# Nanobody substitutions against a bacterial ribonuclease P protein

The target is the protein component of bacterial ribonuclease P.

Target sequence: MASRGLSLPKEVRLRRSSEIVEVIRKGKIFRERDFSLFLLFKGEGPMRFGCIVPKRVGTAPKRNRIKRLVREVFRLNRGRLKEGFWMIVLVKQGAEGDSLRSWWERLEKVWREAGVMREDEEGSPSSSDLL

Starting nanobody, numbered sequentially along the chain: QVQLVESGGGLVQAGGSLRLSCAASGSTSPFARMGWYRQAPGKQRDFLAVIYLFGSTSYADSVKGRFTISRDNAKNTAYLQMNSLKVEDTAVYYCAADYDTSRDWDYWGQGTQVTVSS

The predicted pose of the binder on its target:
């Protein structure tokens, strides 16, 4: 895990059961072999994120590692994603807590398929760049 | 303290090539992304290329096909291979990096001059 200790702001976390249920019930589903992405358009606000790793996936240490990896991938990439959506990653049986690279590549692929990558992902220079 | 230092700039004839390097010091973690920009006198700083931690890239249309960004995570270094250089590519070239792909870059280098003569 990165030594910087950065964490997701609370306002971008989906933590309440009612919010999670809403995304799962109403959201568009993108199915992968070892996870599903649920995506619900809300129209405003930052991209919000939750990760669910059911007990059937494995032991608590394995589930916690997968959750940490998926959250870290989101944190590292949140500036690349469109605003106005709520997203749940539901991890399936067979998933591995193998590496940050593996989860980054798989999530990025699905994000592009889902159309939630920002078109201006290169970032903008600040107006104070003339220092 | 994180510092980015560009090198590899200089004078080159049109049609030639240069390879820029951006070495980071003071960082204990790889950056989520590294990028290259350039700025001609009196102009806004223009985006050129970005590379993410695990190798995906994006390029400005004006340099697509001529410039290639790469990185070496073990050395915490990014590179910009510039081929088929044109007089219009004359600028100060800046490296940028950040840890979380925020809209604002965390760090900028001091710049390296590239001059392309006809």
């Amino acid at each position: 895990m990165a030594s910087r200790g950065l964490s997701l702001p609370k306002e971008v976390r989906l933590r309440r059961s009612s919010e999670i249920v809403e995304v799962i019930r109403k959201g568009k589903i993108f199915r992968e072999r070892d996870f599903s992405l649920f995506l619900l358009f809300k129209g405003e606000g930052p991209m919000r994120f939750g990760c669910i790793v059911p007990k059937r996936v494995g032991t608590a240490p394995k589930r916690n590692r997968i959750k940490r990896l998926v959250r870290e991938v989101f944190r590292l990439n949140r500036g690349r994603l469109k605003e106005g959506f709520w997203m749940i990653v539901l991890v399936k049986q067979g998933a591995e807590g193998d590496s940050l690279r593996s989860w980054w590549e798989r999530l990025e692929k699905v994000w592009r398929e889902a159309g939630v990558m920002r078109e201006d992902e290169e970032g903008s220079p600040s107006s104070s760049d003339l220092l | 303290q994180v510092q980015l230092v560009e090198s590899g700039g200089g004078l080159v004839q049109a049609g030639g090539s240069l390879r820029l390097s951006c070495a980071a010091s003071g960082s204990t973690s790889p950056f989520a992304r590294m990028g290259w920009y350039r700025q001609a006198p009196g102009k806004q700083r223009d985006f050129l290329a970005v590379i993410y931690l695990f190798g995906s890239t994006s390029y400005a249309d004006s340099v697509k096909g001529r410039f290639t960004i790469s990185r070496d995570n073990a050395k915490n270094t990014a590179y910009l291979q510039m081929n088929s250089l044109k007089v219009e590519d004359t600028a100060v070239y800046y490296c940028a990096a950040d840890y979380d792909t925020s809209r604002d870059w965390d760090y900028w280098g001091q710049g390296t001059q590239v001059t392309v003569s006809s």

All structures and effects on binding described here are computed predictions, and none has been tested by experiment.

## Interface positions in the three CDR loops

The first variant, S56→L with Y99→E, scores far below the starting design. The binder's S56, in CDR2, hydrogen-bonds to target E108, while Y99, in CDR3, rests against target R4. Leucine cannot make that hydrogen bond, and glutamate could in principle pair with arginine, but the model finds no reliable placement for the binder. Either substitution could be responsible.

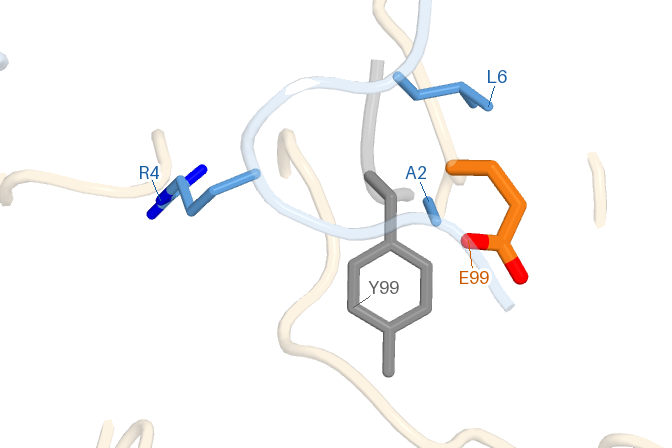
Y99→E near target A2, R4 and L6, with the old side chain in gray, the new one in orange and target residues in blue. Dashes in these pictures mark polar contacts in a single prediction; the text follows the consensus of the predictions, so the two can differ.

T28→M with L53→F also scores far below the start. T28, in CDR1, only grazes target S3, whereas L53, in CDR2, lies against the ring of target W104. The binding mode becomes uncertain, possibly because a rigid phenyl ring fits poorly in the space leucine occupies.

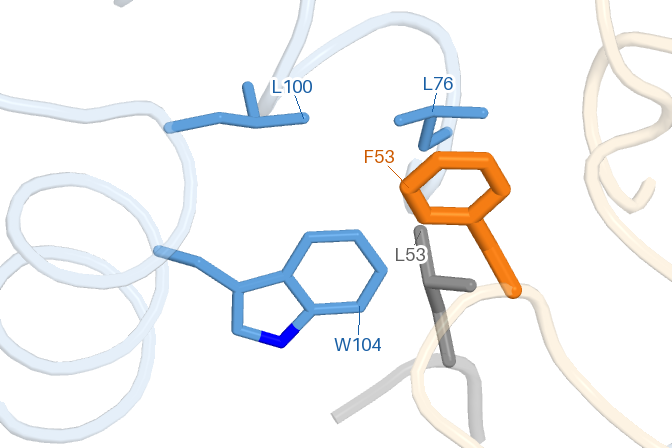
L53→F beside target L76, L100 and W104.

Pairing T57→A with Y99→F scores about level with the start, which remains the best design so far. CDR2 position 57 has no lasting target contact as either residue. F99 gives up the contact with target R4 and just brushes target R75 and L76, suggesting that neither the tyrosine hydroxyl nor the R4 contact is essential.

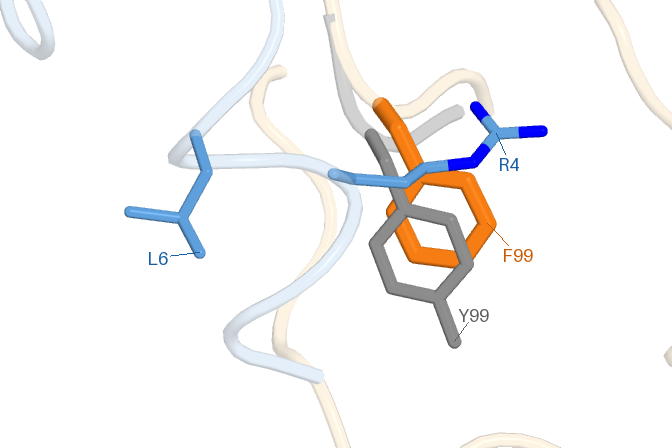
Y99→F near target R4 and L6.

With F54→E and R103→E, the variant scores far below the best design so far. F54, in CDR2, nestles against target L100, R101 and W104, and R103, in CDR3, sits close to the like charge of target R118. Reversing that charge looks attractive, yet no dependable complex emerges. Replacing a hydrophobic ring with a carboxylate at position 54 may cost more than any gain at 103.

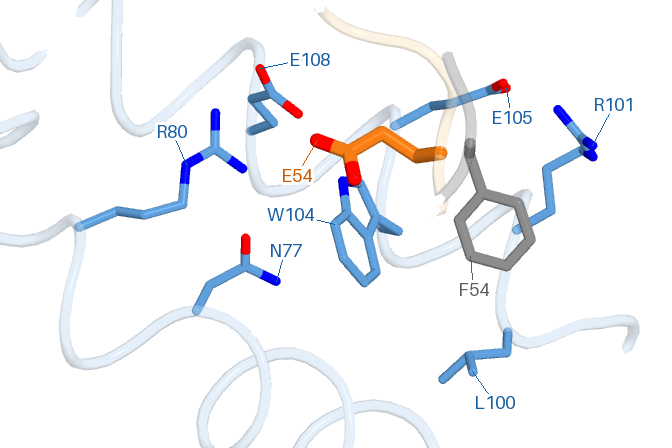
F54→E, laid onto the earlier design's pose, among target residues including L100, R101, W104 and E108.

## Positions 52 to 54 in CDR2, alongside CDR3

Y52→G with Y99→Q scores far below the best design so far. The binder's Y52 leans on target R80 and hydrogen-bonds to the backbone of target E121, linking a helix to the acidic C-terminal tail. Glycine can supply neither side-chain interaction, and glutamine removes the ring that meets target R4. The binder's position is left unresolved.

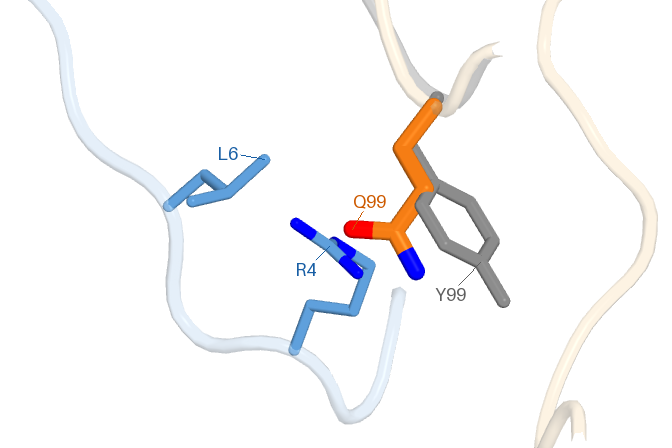
Y99→Q, laid onto the earlier design's pose, near target R4 and L6.

At the same positions, Y52→I and Y99→L score below the best design so far, by a smaller margin. The pose is again unreliable, so the contacts cannot explain the milder drop. Both replacements keep hydrophobic bulk, but isoleucine has neither a flat face for target R80 nor a hydroxyl for the tail.

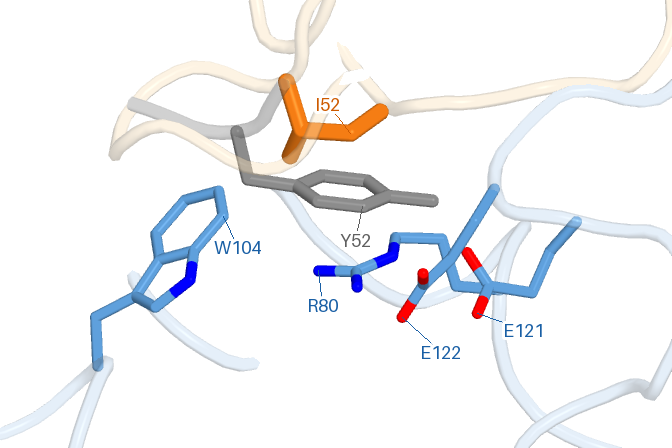
Y52→I near target R80, W104, E121 and E122.

The variant carrying L53→W and R103→S scores far below the best design so far. Serine removes the positive charge near target R118, while tryptophan puts a much larger side chain where leucine meets target W104. Crowding is a plausible cause, though there is no trustworthy complex in which to check it.

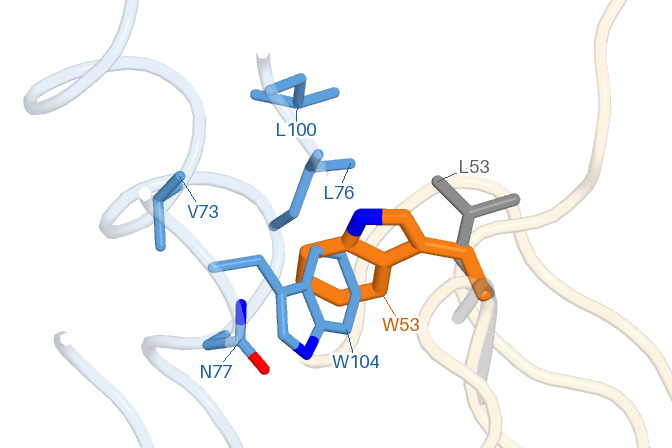
L53→W, laid onto the earlier design's pose, near target V73, L76, N77, L100 and W104.

L53→I together with W105→Y scores below the best design so far. Here the complex holds, and I53 still touches target W104. In CDR3, the faint contact of W105 with target E122 gives way to equally faint ones with G123 and S124, and the binder's Y99 loses target R4. A side chain of leucine's size seems able to fit at 53, but these small changes do not clearly explain the decline.

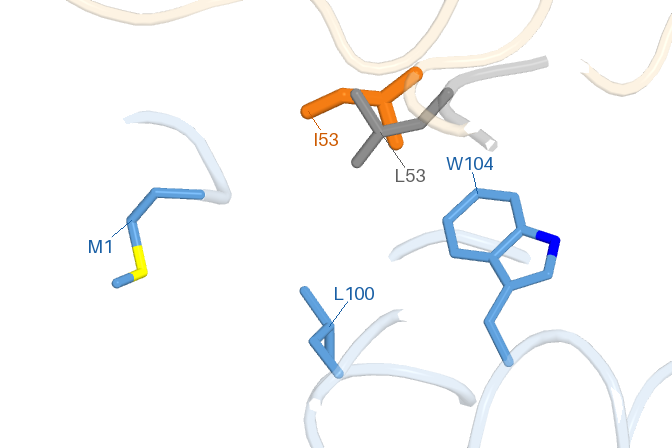
L53→I with target M1, L100 and W104.

Two glutamines, Y52→Q and R103→Q, give a variant that scores far below the best design so far. Glutamine can form hydrogen bonds but lacks the ring that Y52 sets against target R80. Neutralizing position 103 beside target R118 is not enough to preserve a well-defined pose.

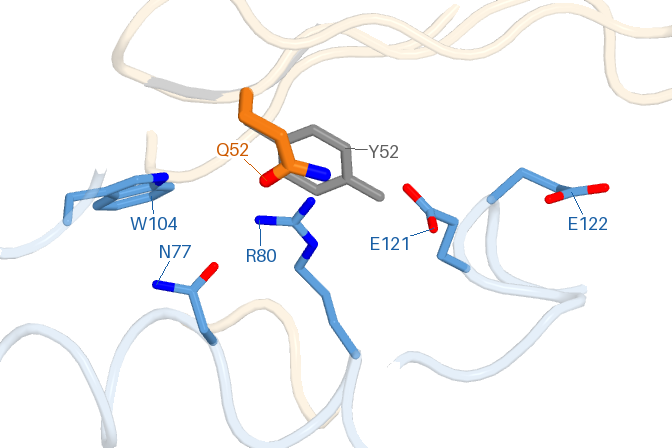
Y52→Q, laid onto the earlier design's pose, near target R80, W104, E121 and E122.

Y52→F combined with F54→S likewise scores far below the best design so far. F52 keeps the ring but lacks the hydroxyl that can bond to the target's tail, and S54 is too small to cover target L100, R101 and W104 as phenylalanine does. The model cannot settle on a complex, and the two losses cannot be separated.

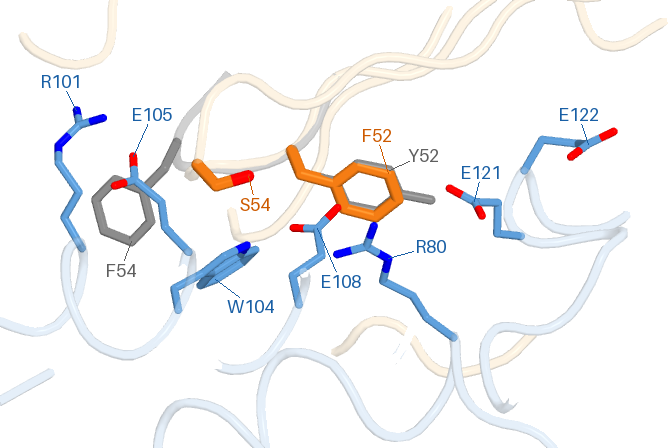
Y52→F and F54→S, laid onto the earlier design's pose, near target residues including R80, R101, W104 and E122.

For Y52→T with R103→Y, the prediction scores far below the best design so far. Threonine keeps a hydroxyl, but probably on too short a side chain to span target R80 and E121. Whether the new tyrosine suits target R118 cannot be read from this uncertain pose.

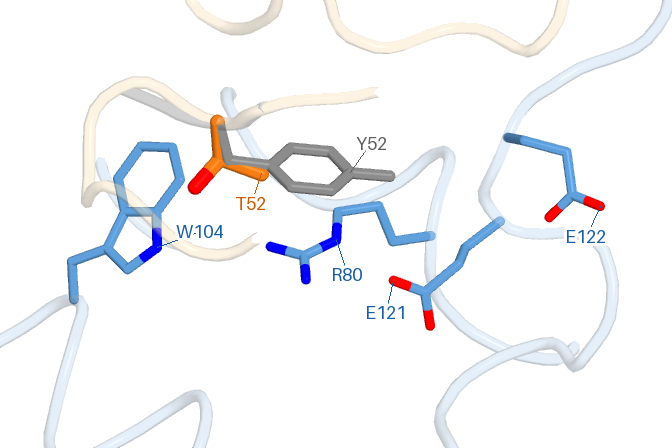
Y52→T, laid onto the earlier design's pose, near target R80, W104, E121 and E122.

## The target's tail and the patch around W104

S58→K with R103→Y scores below the best design so far, despite gaining contacts. S58, in CDR2, only skims target E121, whereas K58 forms a salt bridge with target E122 and a hydrogen bond to the backbone of E119. Y103 lies against target R118 in place of the like-charge pairing, while the binder's Y99 loses target R4. The contacts do not account for the drop. Because R103→Y is compatible with a defined pose here, Y52→T is the likelier source of the previous variant's disruption.

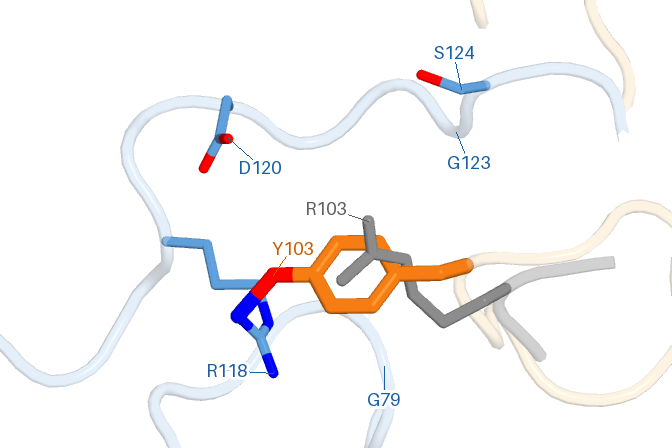
R103→Y near target G79, R118, D120, G123 and S124.

T28→V with L53→F scores far below the best design so far. As with methionine at 28, a peripheral contact with target S3 is altered along with the leucine facing target W104, and the binder has no convincing placement. Seeing this with both partners points toward F53, although it is never tested alone.

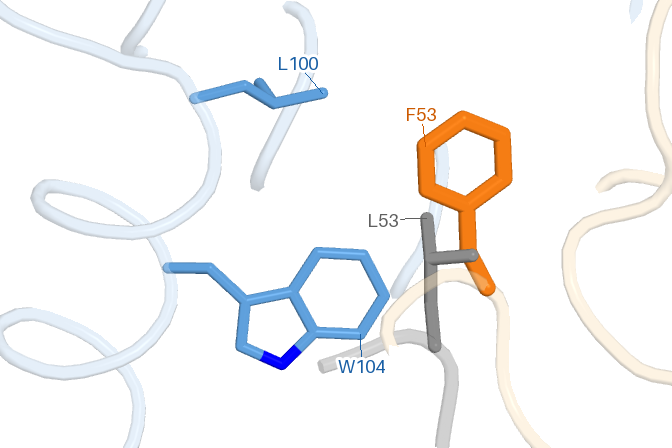
L53→F beside target L100 and W104.

Changing L53→G and Y99→H produces a variant that scores far below the best design so far. Glycine removes the side chain that meets target W104, and histidine offers target R4 a smaller, more polar ring. The pose is poorly determined. Taken with the aromatic replacements, this suggests that position 53 tolerates only a narrow range of sizes.

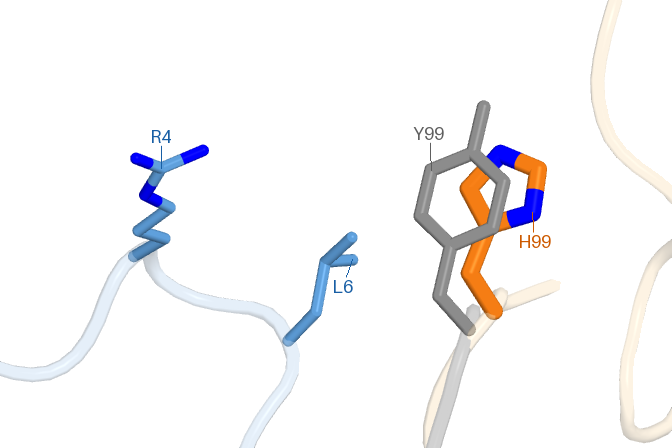
Y99→H near target R4 and L6.

## CDR1 and CDR3

S29→K with R33→K, both in CDR1, scores above the starting design and is carried forward as the best design so far. S29 makes only glancing contact with target S3 and R4, while the longer K29 rests against S3 and hydrogen-bonds to it. R33 brushes target E121, E122 and G123, and K33 has no consistent partner in this model. The binder shifts, losing hydrogen bonds from framework Y37 to the backbone of target G123 and from Y52 to that of target E121. The gain could come from the new S3 contact or from the repositioning, and neither lysine can be credited alone.

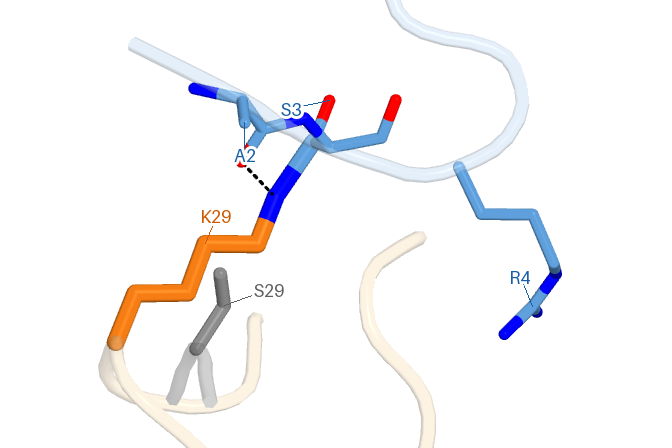
S29→K near target A2, S3 and R4.

Added to that design, D98→N and D106→S score above it, and this variant becomes the best design so far. Neither CDR3 position touches the target consistently before or after, so direct contacts do not explain the improvement. The pose shifts again. Removing two negative charges may alter the loop's shape or its approach to the target's acidic tail.

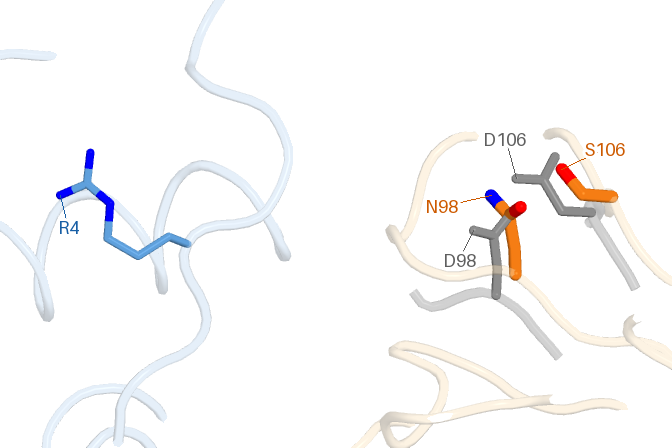
D98→N and D106→S, shown with target R4.

T101→V with R103→N scores far below this new best design so far. The binder's T101, in CDR3, tucks against target L76, N77 and R80 and hydrogen-bonds to the backbone of L76 and G79, with its own main chain also bonding to L76. Valine has nearly the same shape but no hydroxyl, and asparagine removes the charge beside target R118. The complex is no longer reliably predicted, plausibly because the threonine's polar anchoring is lost, though N103 may contribute.

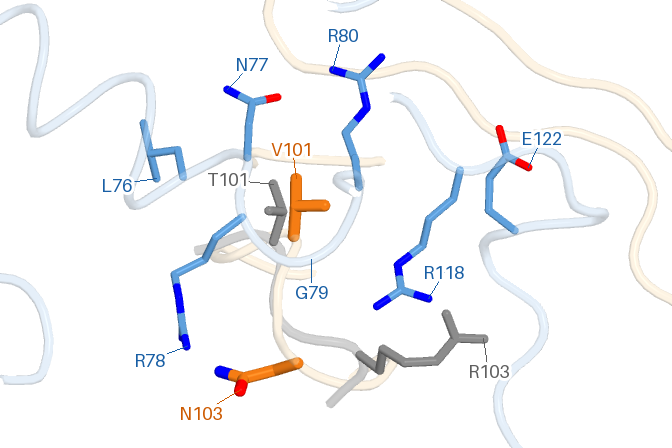
T101→V and R103→N near target residues including L76, N77, G79, R80 and R118.

## The whole interface

The best design overall carries S29→K, R33→K, D98→N and D106→S. It scores far above the start, and its interface is predicted with moderate confidence.

Final sequence: QVQLVESGGGLVQAGGSLRLSCAASGSTKPFAKMGWYRQAPGKQRDFLAVIYLFGSTSYADSVKGRFTISRDNAKNTAYLQMNSLKVEDTAVYYCAANYDTSRDWSYWGQGTQVTVSS

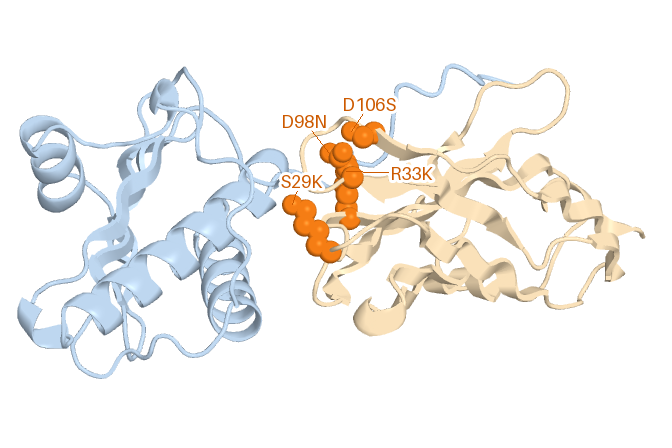
The final complex, with the target in pale blue, the binder in pale orange and side chains that differ from the start as orange spheres.

In this model, the binder's K33 forms a salt bridge with target E122, Y52 hydrogen-bonds to the same glutamate, and Y37 again bonds to the backbone of target G123. Contacts with the tail thus vary between poses, while those with the helices persist.

The predictions favor keeping that helical core, with the caution that every variant changes two positions at once. On the binder, this means a hydroxyl-bearing aromatic at 52 between target R80 and the tail, leucine at 53 against target W104, and a hydrophobic ring at 54 across target L100, R101 and W104. It also means a small hydrogen-bond donor at 56 for target E108, and threonine at 101 for the target backbone at L76 and G79.

The predicted gains come from outside this core, through the lysine pair at 29 and 33 and the neutral polar pair at 98 and 106. Position 99 appears to accept either tyrosine or phenylalanine. The predictions argue against replacing Y52, enlarging or removing the side chain at 53, or making 54 polar. They also give no support to replacing R103 merely because it faces target R118: every variant that does so scores below the design it came from, even one that adds a salt bridge elsewhere.